User: The target is Virulence-associated protein D from Neisseriaceae, possibly just one domain of it: MYGITFELDKSDLQMFYSQGASEAYAEIAQILQPFGFTGVGNTYLCKQGNLANMMAAVEALKKQSWFSSSVRNMETFRVAEWVDLTDFVRA

The starting binder is an antibody Fv: VH: EVQLVESGGGLVQPGGSLRLSCAASGFTFSSYHMHWVRQAPGKGLEWVAGINVKVGGTYYADSVKGRFTISADTSKNTAYLQMNSLRAEDTAVYYCARGEKKSPPLFAYWGQGTLVTVSS VL: DIQMTQSPSSLSASVGDRVTITCRASQDINDRLAWYQQKPGKAPKLLISWKNTLQSGVPSRFSGSGSGTDFTLTISSLQPEDFATYYCQQLGSKSFTFGQGTKVEIK

Structure prediction before any mutation:
Amino acid sequence: MYGITFELDKSDLQMFYSQGASEAYAEIAQILQPFGFTGVGNTYLCKQGNLANMMAAVEALKKQSWFSSSVRNMETFRVAEWVDLTDFVRA
Amino acid sequence: EVQLVESGGGLVQPGGSLRLSCAASGFTFSSYHMHWVRQAPGKGLEWVAGINVKVGGTYYADSVKGRFTISADTSKNTAYLQMNSLRAEDTAVYYCARGEKKSPPLFAYWGQGTLVTVSS
Amino acid sequence: DIQMTQSPSSLSASVGDRVTITCRASQDINDRLAWYQQKPGKAPKLLISWKNTLQSGVPSRFSGSGSGTDFTLTISSLQPEDFATYYCQQLGSKSFTFGQGTKVEIK
Repeated sequence: MYGITFELDKSDLQMFYSQGASEAYAEIAQILQPFGFTGVGNTYLCKQGNLANMMAAVEALKKQSWFSSSVRNMETFRVAEWVDLTDFVRA
Repeated sequence: EVQLVESGGGLVQPGGSLRLSCAASGFTFSSYHMHWVRQAPGKGLEWVAGINVKVGGTYYADSVKGRFTISADTSKNTAYLQMNSLRAEDTAVYYCARGEKKSPPLFAYWGQGTLVTVSS
Repeated sequence: DIQMTQSPSSLSASVGDRVTITCRASQDINDRLAWYQQKPGKAPKLLISWKNTLQSGVPSRFSGSGSGTDFTLTISSLQPEDFATYYCQQLGSKSFTFGQGTKVEIK
């Protein structure tokens, strides 16, 4: 399971993107969805993906000139353990 | 049809101020970036300032930062360039340009320009 | 700021000639380059975006090429209406710098 996280520069985004920040984050979600990435804001996870799939998703974001011009940092991480705690906290 | 009409140019002394207007029509004004690009007599093009009309974000060339202010009034479909502390090197034809929706710094639509002369 | 250097500053050519104009960026601009045409007393006209994408209504005799820091505008067969000044513009930094221009004159 791979994740990606990033941070956008607000003033760069206002310069290189045609709309507001909420529209930019919605477009990022749409770009990442075919690669199996879901998330909120600037952190996305792919539960059933490998390194090649994660890099393909990153390349798709890189191809957006407004994203590559506005990104301050971007990192990937591997999830060692995923545990559902819903029943634990409901009890 | 997209139209951009600049106005407000003229003769001004060094240190003076002038406000340029760009009246826009034929498109949804709030969906685009508006820009000013200038051209000194016999010289090349210089980008001056831009505004993301939807969110109000402004950005400037280093040569005009602190002296010029770009703004927009969506109720009038008009962009403005307030020019303060004018210098002789600010003498130019000032063009209003509309940025492309997918590529805001690309200028497919231009006005015909307004001349600003800064001279003693 | 990214500096854009055009060459030549002027050239003379005849109708039917193949004309090339070069533009060099002081650093890599990721192919984020536009070309404009300007005739005397007129506003500039966008010809080519993103290095090689022809703007709608621009004749196919215009083309763009290059990569990294070095870019070329080509007019494959010069027409009478093509005598003008041409500018490149970089879109790879926040300054959006133009080249100094290349004047294409009748020989």

How does it sit on the target?

Reply: Every structure and outcome here is a computed prediction, and none is confirmed by experiment. Numbering is sequential along each chain.

The Fv surrounds a helix end and loop running from target Gln14 to Gly20. Heavy His33 and Asn52 hydrogen-bond to its backbone, while heavy Tyr59, heavy Pro104 and light Phe96 cover the area around Met15 and Phe16. Heavy Lys54 and light Lys94 form salt bridges with target Glu23 and Asp12, respectively. Light Arg32 and Trp50 reach another helix, carrying target Ser65, Ser68 and Ser69.

User: The first step combines heavy Lys54 to Asn, Gly57 to Arg and Pro104 to Tyr with light Arg32 to Thr. What happens?

Reply: This variant is expected to be a weaker binder. It has no reliable pose, so its contacts are unknown. The substitutions replace the partners of target Glu23, the Phe16 to Ser18 stretch and the serine helix, and add bulk near Gln14, but none can be blamed individually. The start remains the parent sequence.

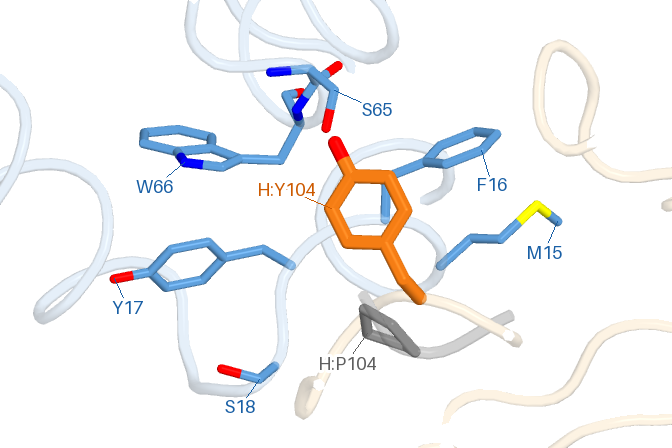
Heavy Pro104 to Tyr, laid onto the earlier pose near target Phe16, Tyr17 and Ser18, with the old side chain gray, the new one orange and target residues blue. These views use one predicted model apiece and draw its polar contacts as dashes; some don't hold up in repeat predictions, and the text doesn't count them.

User: What about heavy Val55 to Thr?

Reply: Expect a weaker binder, so valine stays. In CDR-H2 it rests against target Gln14. Threonine has a similar shape, yet its complex cannot be placed with confidence. Exchanging a methyl for a hydroxyl may spoil a nonpolar contact.

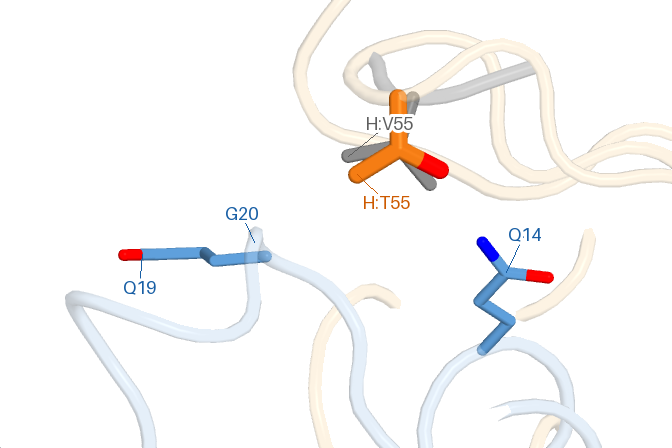
Heavy Val55 to Thr, with target Gln14, Gln19 and Gly20.

User: And light Lys94 to Arg?

Reply: Predicted binding is about the same. This CDR-L3 lysine pairs with target Asp12 and lies against Met15 and Phe16. Arginine keeps Asp12 and Met15 and adds a salt bridge to Asp9, but loses Phe16. Gain and loss may cancel, and lysine is retained.

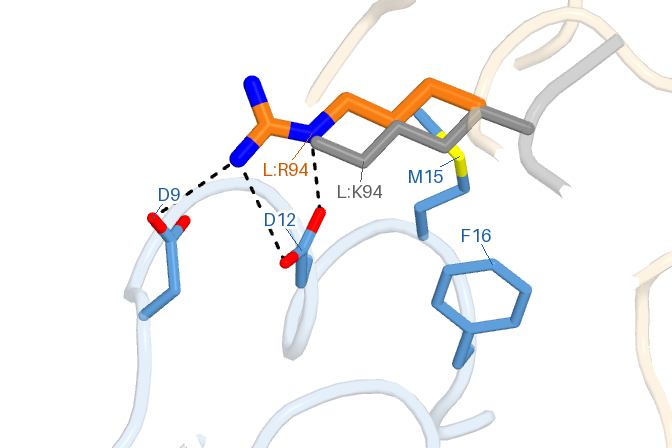
Light Lys94 to Arg, with target Asp9, Asp12, Met15 and Phe16.

User: How do heavy Tyr59 to Leu and Pro104 to Tyr fare together?

Reply: The pair is expected to give a weaker binder and is dropped. Tyr59 covers target Met15, and Pro104 in CDR-H3 fits against Phe16, Tyr17 and Ser18. No dependable pose emerges for the variant. Losing the first ring or crowding the second site could each be responsible.

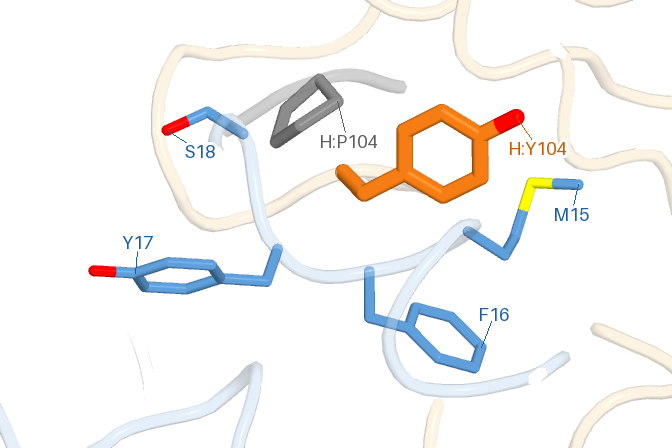
Heavy Pro104 to Tyr, with target Met15, Phe16, Tyr17 and Ser18.

User: What does light Lys94 to Trp do?

Reply: It makes for a weaker binder in the prediction, and the parent sequence stands. The pose becomes uncertain. Tryptophan cannot form the salt bridge to target Asp12 that lysine and arginine share, and its rigid ring may fit poorly beside Met15.

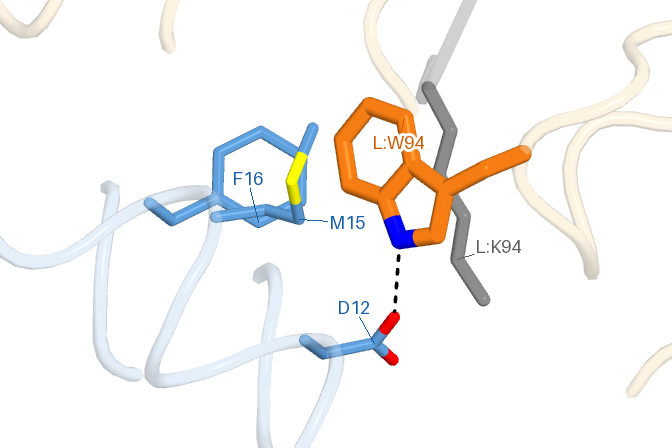
Light Lys94 to Trp, with target Asp12, Met15 and Phe16.

User: Next come heavy His33 to Phe and Ser103 to Asp, with light Arg32 to Tyr and Leu91 to Tyr.

Reply: A weaker binder is expected, with no trustworthy pose, so none carries forward. Phenylalanine cannot reproduce the hydrogen bond from His33 to the target Tyr17 backbone, and Arg32's bonds to Ser68 and Ser69 are at risk. Ser103 and Leu91 make little or no contact to begin with. The individual effects cannot be separated.

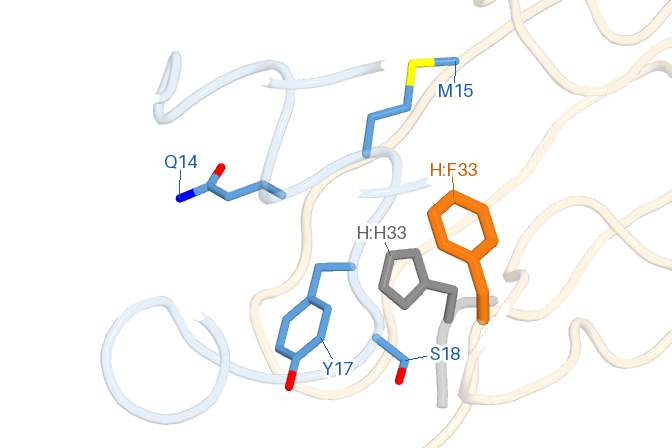
Heavy His33 to Phe, with target Gln14, Met15, Tyr17 and Ser18.

User: What about heavy Tyr59 to Arg?

Reply: This is expected to be a weaker binder, and tyrosine stays. The model cannot settle on a pose. Target Met15 probably prefers a flat aromatic face to a flexible, charged side chain.

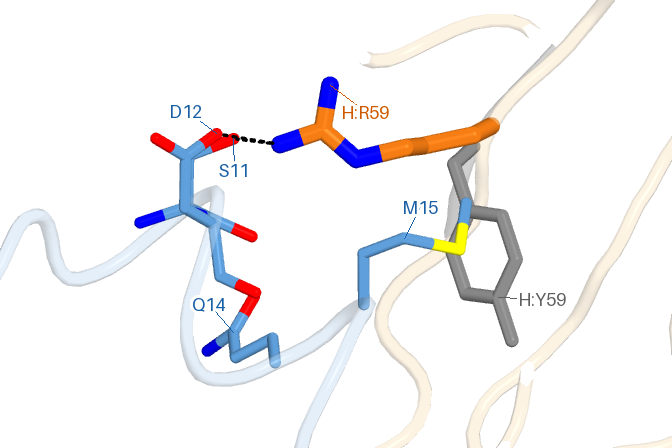
Heavy Tyr59 to Arg, with target Ser11, Asp12, Gln14 and Met15.

User: And light Leu91 to Ile?

Reply: It is expected to be a stronger binder and becomes the parent sequence. Both side chains only graze target Phe16, so direct contact does not explain the gain. Elsewhere, heavy Asn52 adds a hydrogen bond to the target Gln19 backbone, while light Arg32 loses one to Ser68. Isoleucine's branching may subtly reposition the loops.

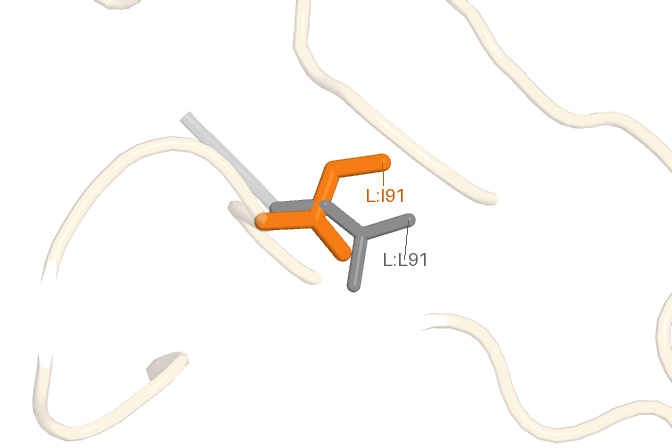
Light Leu91 to Ile, with no target residue near enough to be drawn.

User: What follows from heavy Lys54 to Trp?

Reply: A stronger binder is predicted, and tryptophan joins the parent sequence. Lysine lies against target Gln19 and forms a salt bridge with Glu23. Tryptophan lies against both and hydrogen-bonds to Glu23. Its broad ring, with an NH donor, seems to outweigh the lost charge pair.

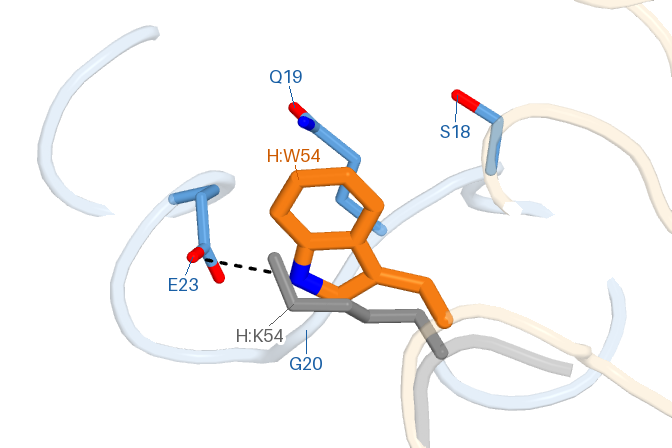
Heavy Lys54 to Trp, with target Ser18, Gln19, Gly20 and Glu23.

User: How about heavy Pro104 to Ala?

Reply: Alanine is expected to make a weaker binder, so proline stays. Proline now contacts target Phe16 and Tyr17, whereas alanine reaches only Phe16. The ring likely supplies both nonpolar surface and stiffness to CDR-H3.

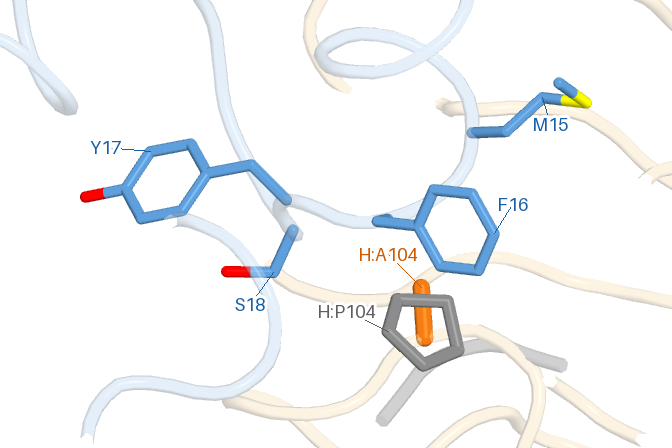
Heavy Pro104 to Ala, with target Met15, Phe16, Tyr17 and Ser18.

User: And its neighbor, heavy Pro105 to Phe?

Reply: The expectation is a weaker binder, and the substitution is left out. Phenylalanine keeps proline's contact with target Phe16 and adds Met15. Heavy Val55 and Tyr59 gain contacts with Gln14, and light Lys94 regains Asp12 but leaves Met15. These gains do not account for the outcome; losing proline's backbone constraint might.

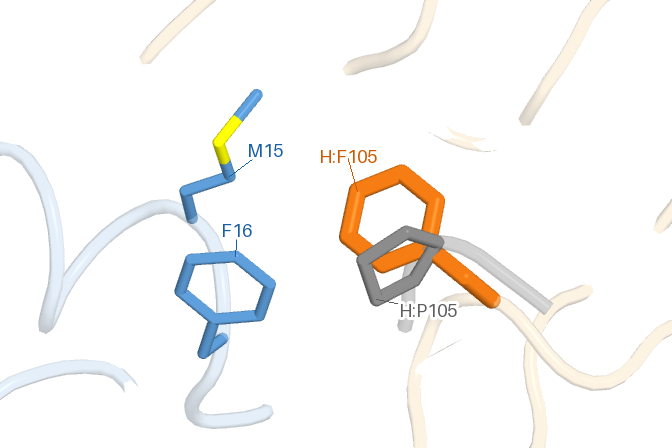
Heavy Pro105 to Phe, with target Met15 and Phe16.

User: The next step takes heavy Ser31 to Thr, Tyr59 to Phe and Ser103 to Asn, plus light Trp50 to Gln.

Reply: Together they are expected to make a stronger binder, and all enter the parent sequence. Ser31 only skims target Ser18, whereas Thr31 rests on Gln19. Phe59 keeps an aromatic ring over Met15 and also meets Gln14, as does heavy Val55. Asn103, like the serine, just brushes Ser65, and Gln50 has less contact there than tryptophan. Closer packing around the two target glutamines may help, though no single substitution can take the credit.

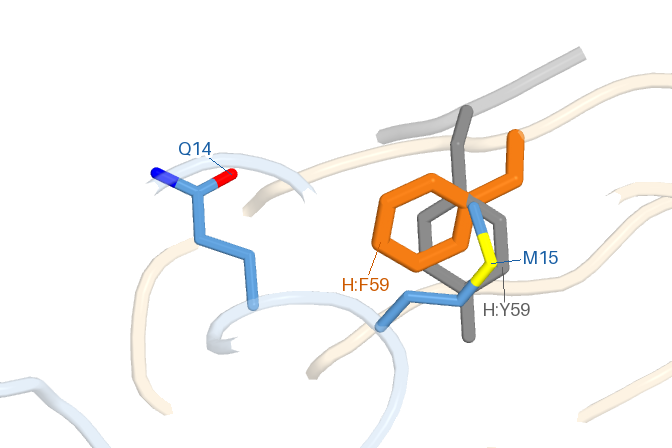
Heavy Tyr59 to Phe, with target Gln14 and Met15.

User: What does heavy Pro104 to Ala do in this background?

Reply: Again a weaker binder is expected, and proline remains. Alanine's backbone hydrogen-bonds to that of target Phe16, and the heavy Lys101 backbone bonds to Ser18, but the Tyr17 contact disappears. The added bonds apparently cannot replace proline's fit and rigidity.

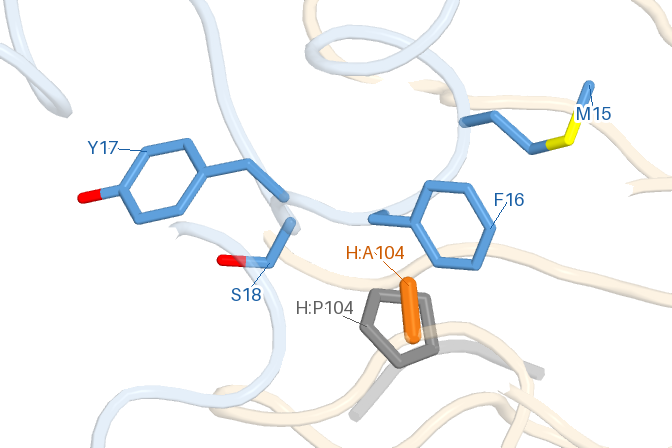
Heavy Pro104 to Ala, with target Met15, Phe16, Tyr17 and Ser18.

User: What about heavy Asn52 to Tyr?

Reply: This is expected to be a far weaker binder, so asparagine is kept. Its small amide hydrogen-bonds to the backbone of target Gln14, Tyr17 and Gln19. With tyrosine there is no credible pose, plausibly because a large ring can neither fit the space nor recreate that network.

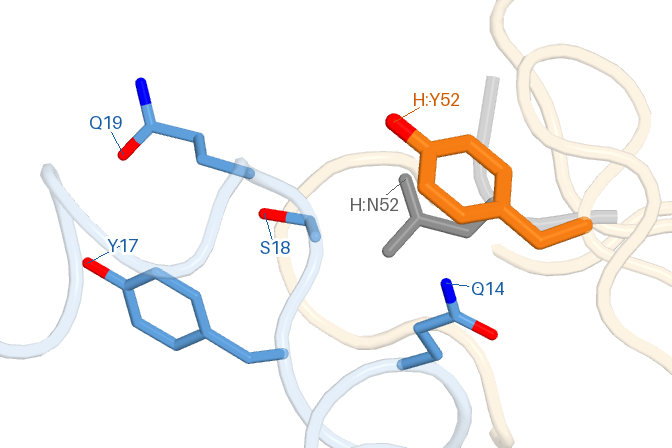
Heavy Asn52 to Tyr, with target Gln14, Tyr17, Ser18 and Gln19.

User: Consider heavy Val55 to Phe, Asn103 to His and Pro105 to Arg, with light Phe96 to Tyr.

Reply: The prediction is a far weaker binder, leaving the parent sequence unchanged. Phe55 still meets target Gln14, His103 gains a hydrogen bond to Ser65, and Arg105 reaches Met15 as well as Phe16. However, light Tyr96 loses Phe16 and only grazes Met15. Heavy Lys101 gains a bond to Ser18, while heavy Lys102 and light Arg32 lose bonds to Ser65 and Ser68, respectively. Putting polar groups against the hydrophobic Met15 and Phe16 is a possible cause, though it is not isolated.

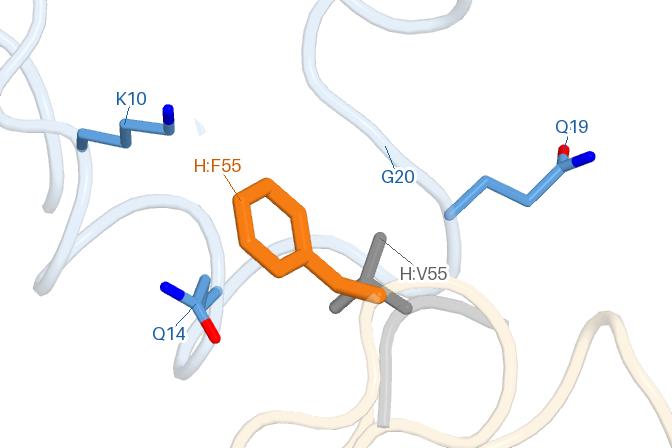
Heavy Val55 to Phe, with target Lys10, Gln14, Gln19 and Gly20.

User: How about heavy Gly57 to Ala with light Arg32 to Lys?

Reply: Expect a stronger binder; both go into the parent sequence. Alanine's methyl rests against target Gln14, which glycine hardly reaches. Arg32 hydrogen-bonds to Ser69 and the Ser68 backbone. Lys32 instead bonds to Ser68 and to both the side chain and backbone of Ser65, while lying along Ser68 and Ser69. Light Gln50 also gains a bond to Ser65 as heavy Lys102 loses its own. Either substitution, or both, may drive the gain.

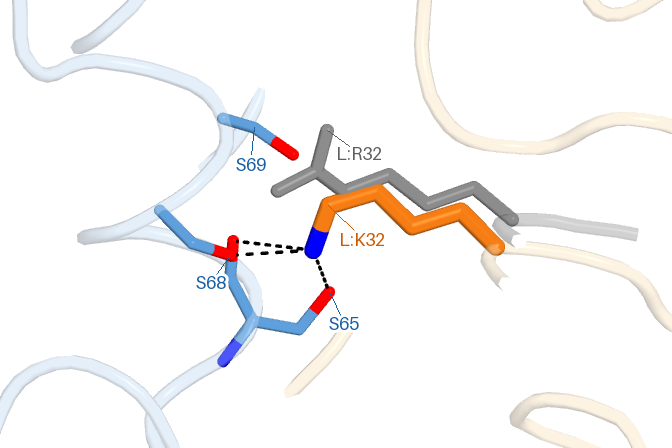
Light Arg32 to Lys, with target Ser65, Ser68 and Ser69.

User: And heavy Ala57 to Gln with light Lys32 to Ser?

Reply: That combination is expected to be a weaker binder and is not kept. Gln57 still contacts target Gln14, and heavy Pro104 picks up Ser18. But Ser32 makes no stable contact, and light Gln50 loses its bond to Ser65. Serine is probably too short to reach the helix, although a cost from Gln57 cannot be excluded.

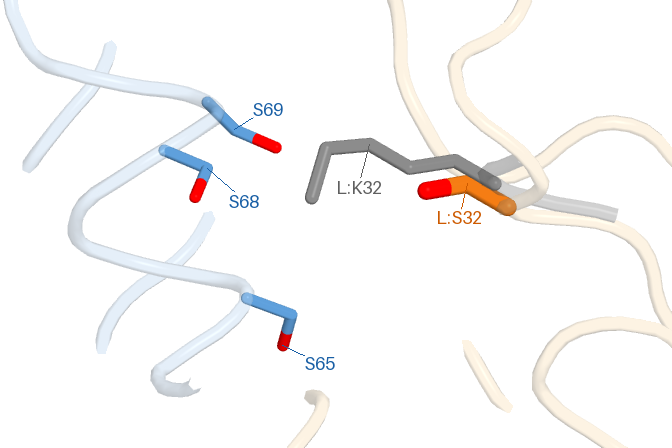
Light Lys32 to Ser, with target Ser65, Ser68 and Ser69.

User: Which design is best overall?

Reply: It carries heavy Thr31, Trp54, Ala57, Phe59 and Asn103, and light Lys32, Gln50 and Ile91: VH: EVQLVESGGGLVQPGGSLRLSCAASGFTFSTYHMHWVRQAPGKGLEWVAGINVWVGATFYADSVKGRFTISADTSKNTAYLQMNSLRAEDTAVYYCARGEKKNPPLFAYWGQGTLVTVSS VL: DIQMTQSPSSLSASVGDRVTITCRASQDINDKLAWYQQKPGKAPKLLISQKNTLQSGVPSRFSGSGSGTDFTLTISSLQPEDFATYYCQQIGSKSFTFGQGTKVEIK

It is expected to be a far stronger binder than the start, and its interface is predicted with confidence.

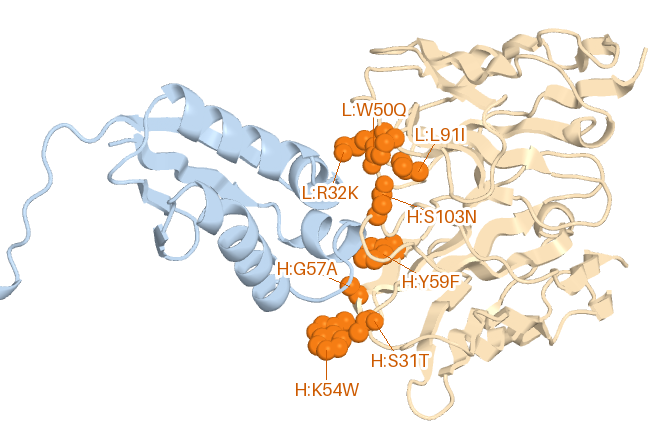
The final complex, with the target pale blue, the binder pale orange and side chains that differ from the start as orange spheres.

User: So what does this target want from a binder?

Reply: The predictions favor compact hydrogen-bonding residues, heavy Asn52 and His33, against the backbone from target Gln14 to Gln19. Around target Met15 and Phe16 they favor nonpolar rings: heavy Phe59, Pro104 and Pro105, and light Phe96. Beside these, light 94 suits a long, positive side chain, and light 91 prefers isoleucine to leucine.

At the edges, the best design places small nonpolar heavy Val55 and Ala57 against target Gln14, heavy Thr31 against Gln19, and the ring and donor of heavy Trp54 across Gln19 and Glu23. The serine helix appears to want donors with enough reach, such as light Lys32 and Gln50. Several of these choices are supported only in combination.

The predictions argue against a bulky ring at heavy 52 or light 94, a hydroxyl at heavy 55, a positive charge at heavy 59, and replacing either CDR-H3 proline, even when that brings new contacts.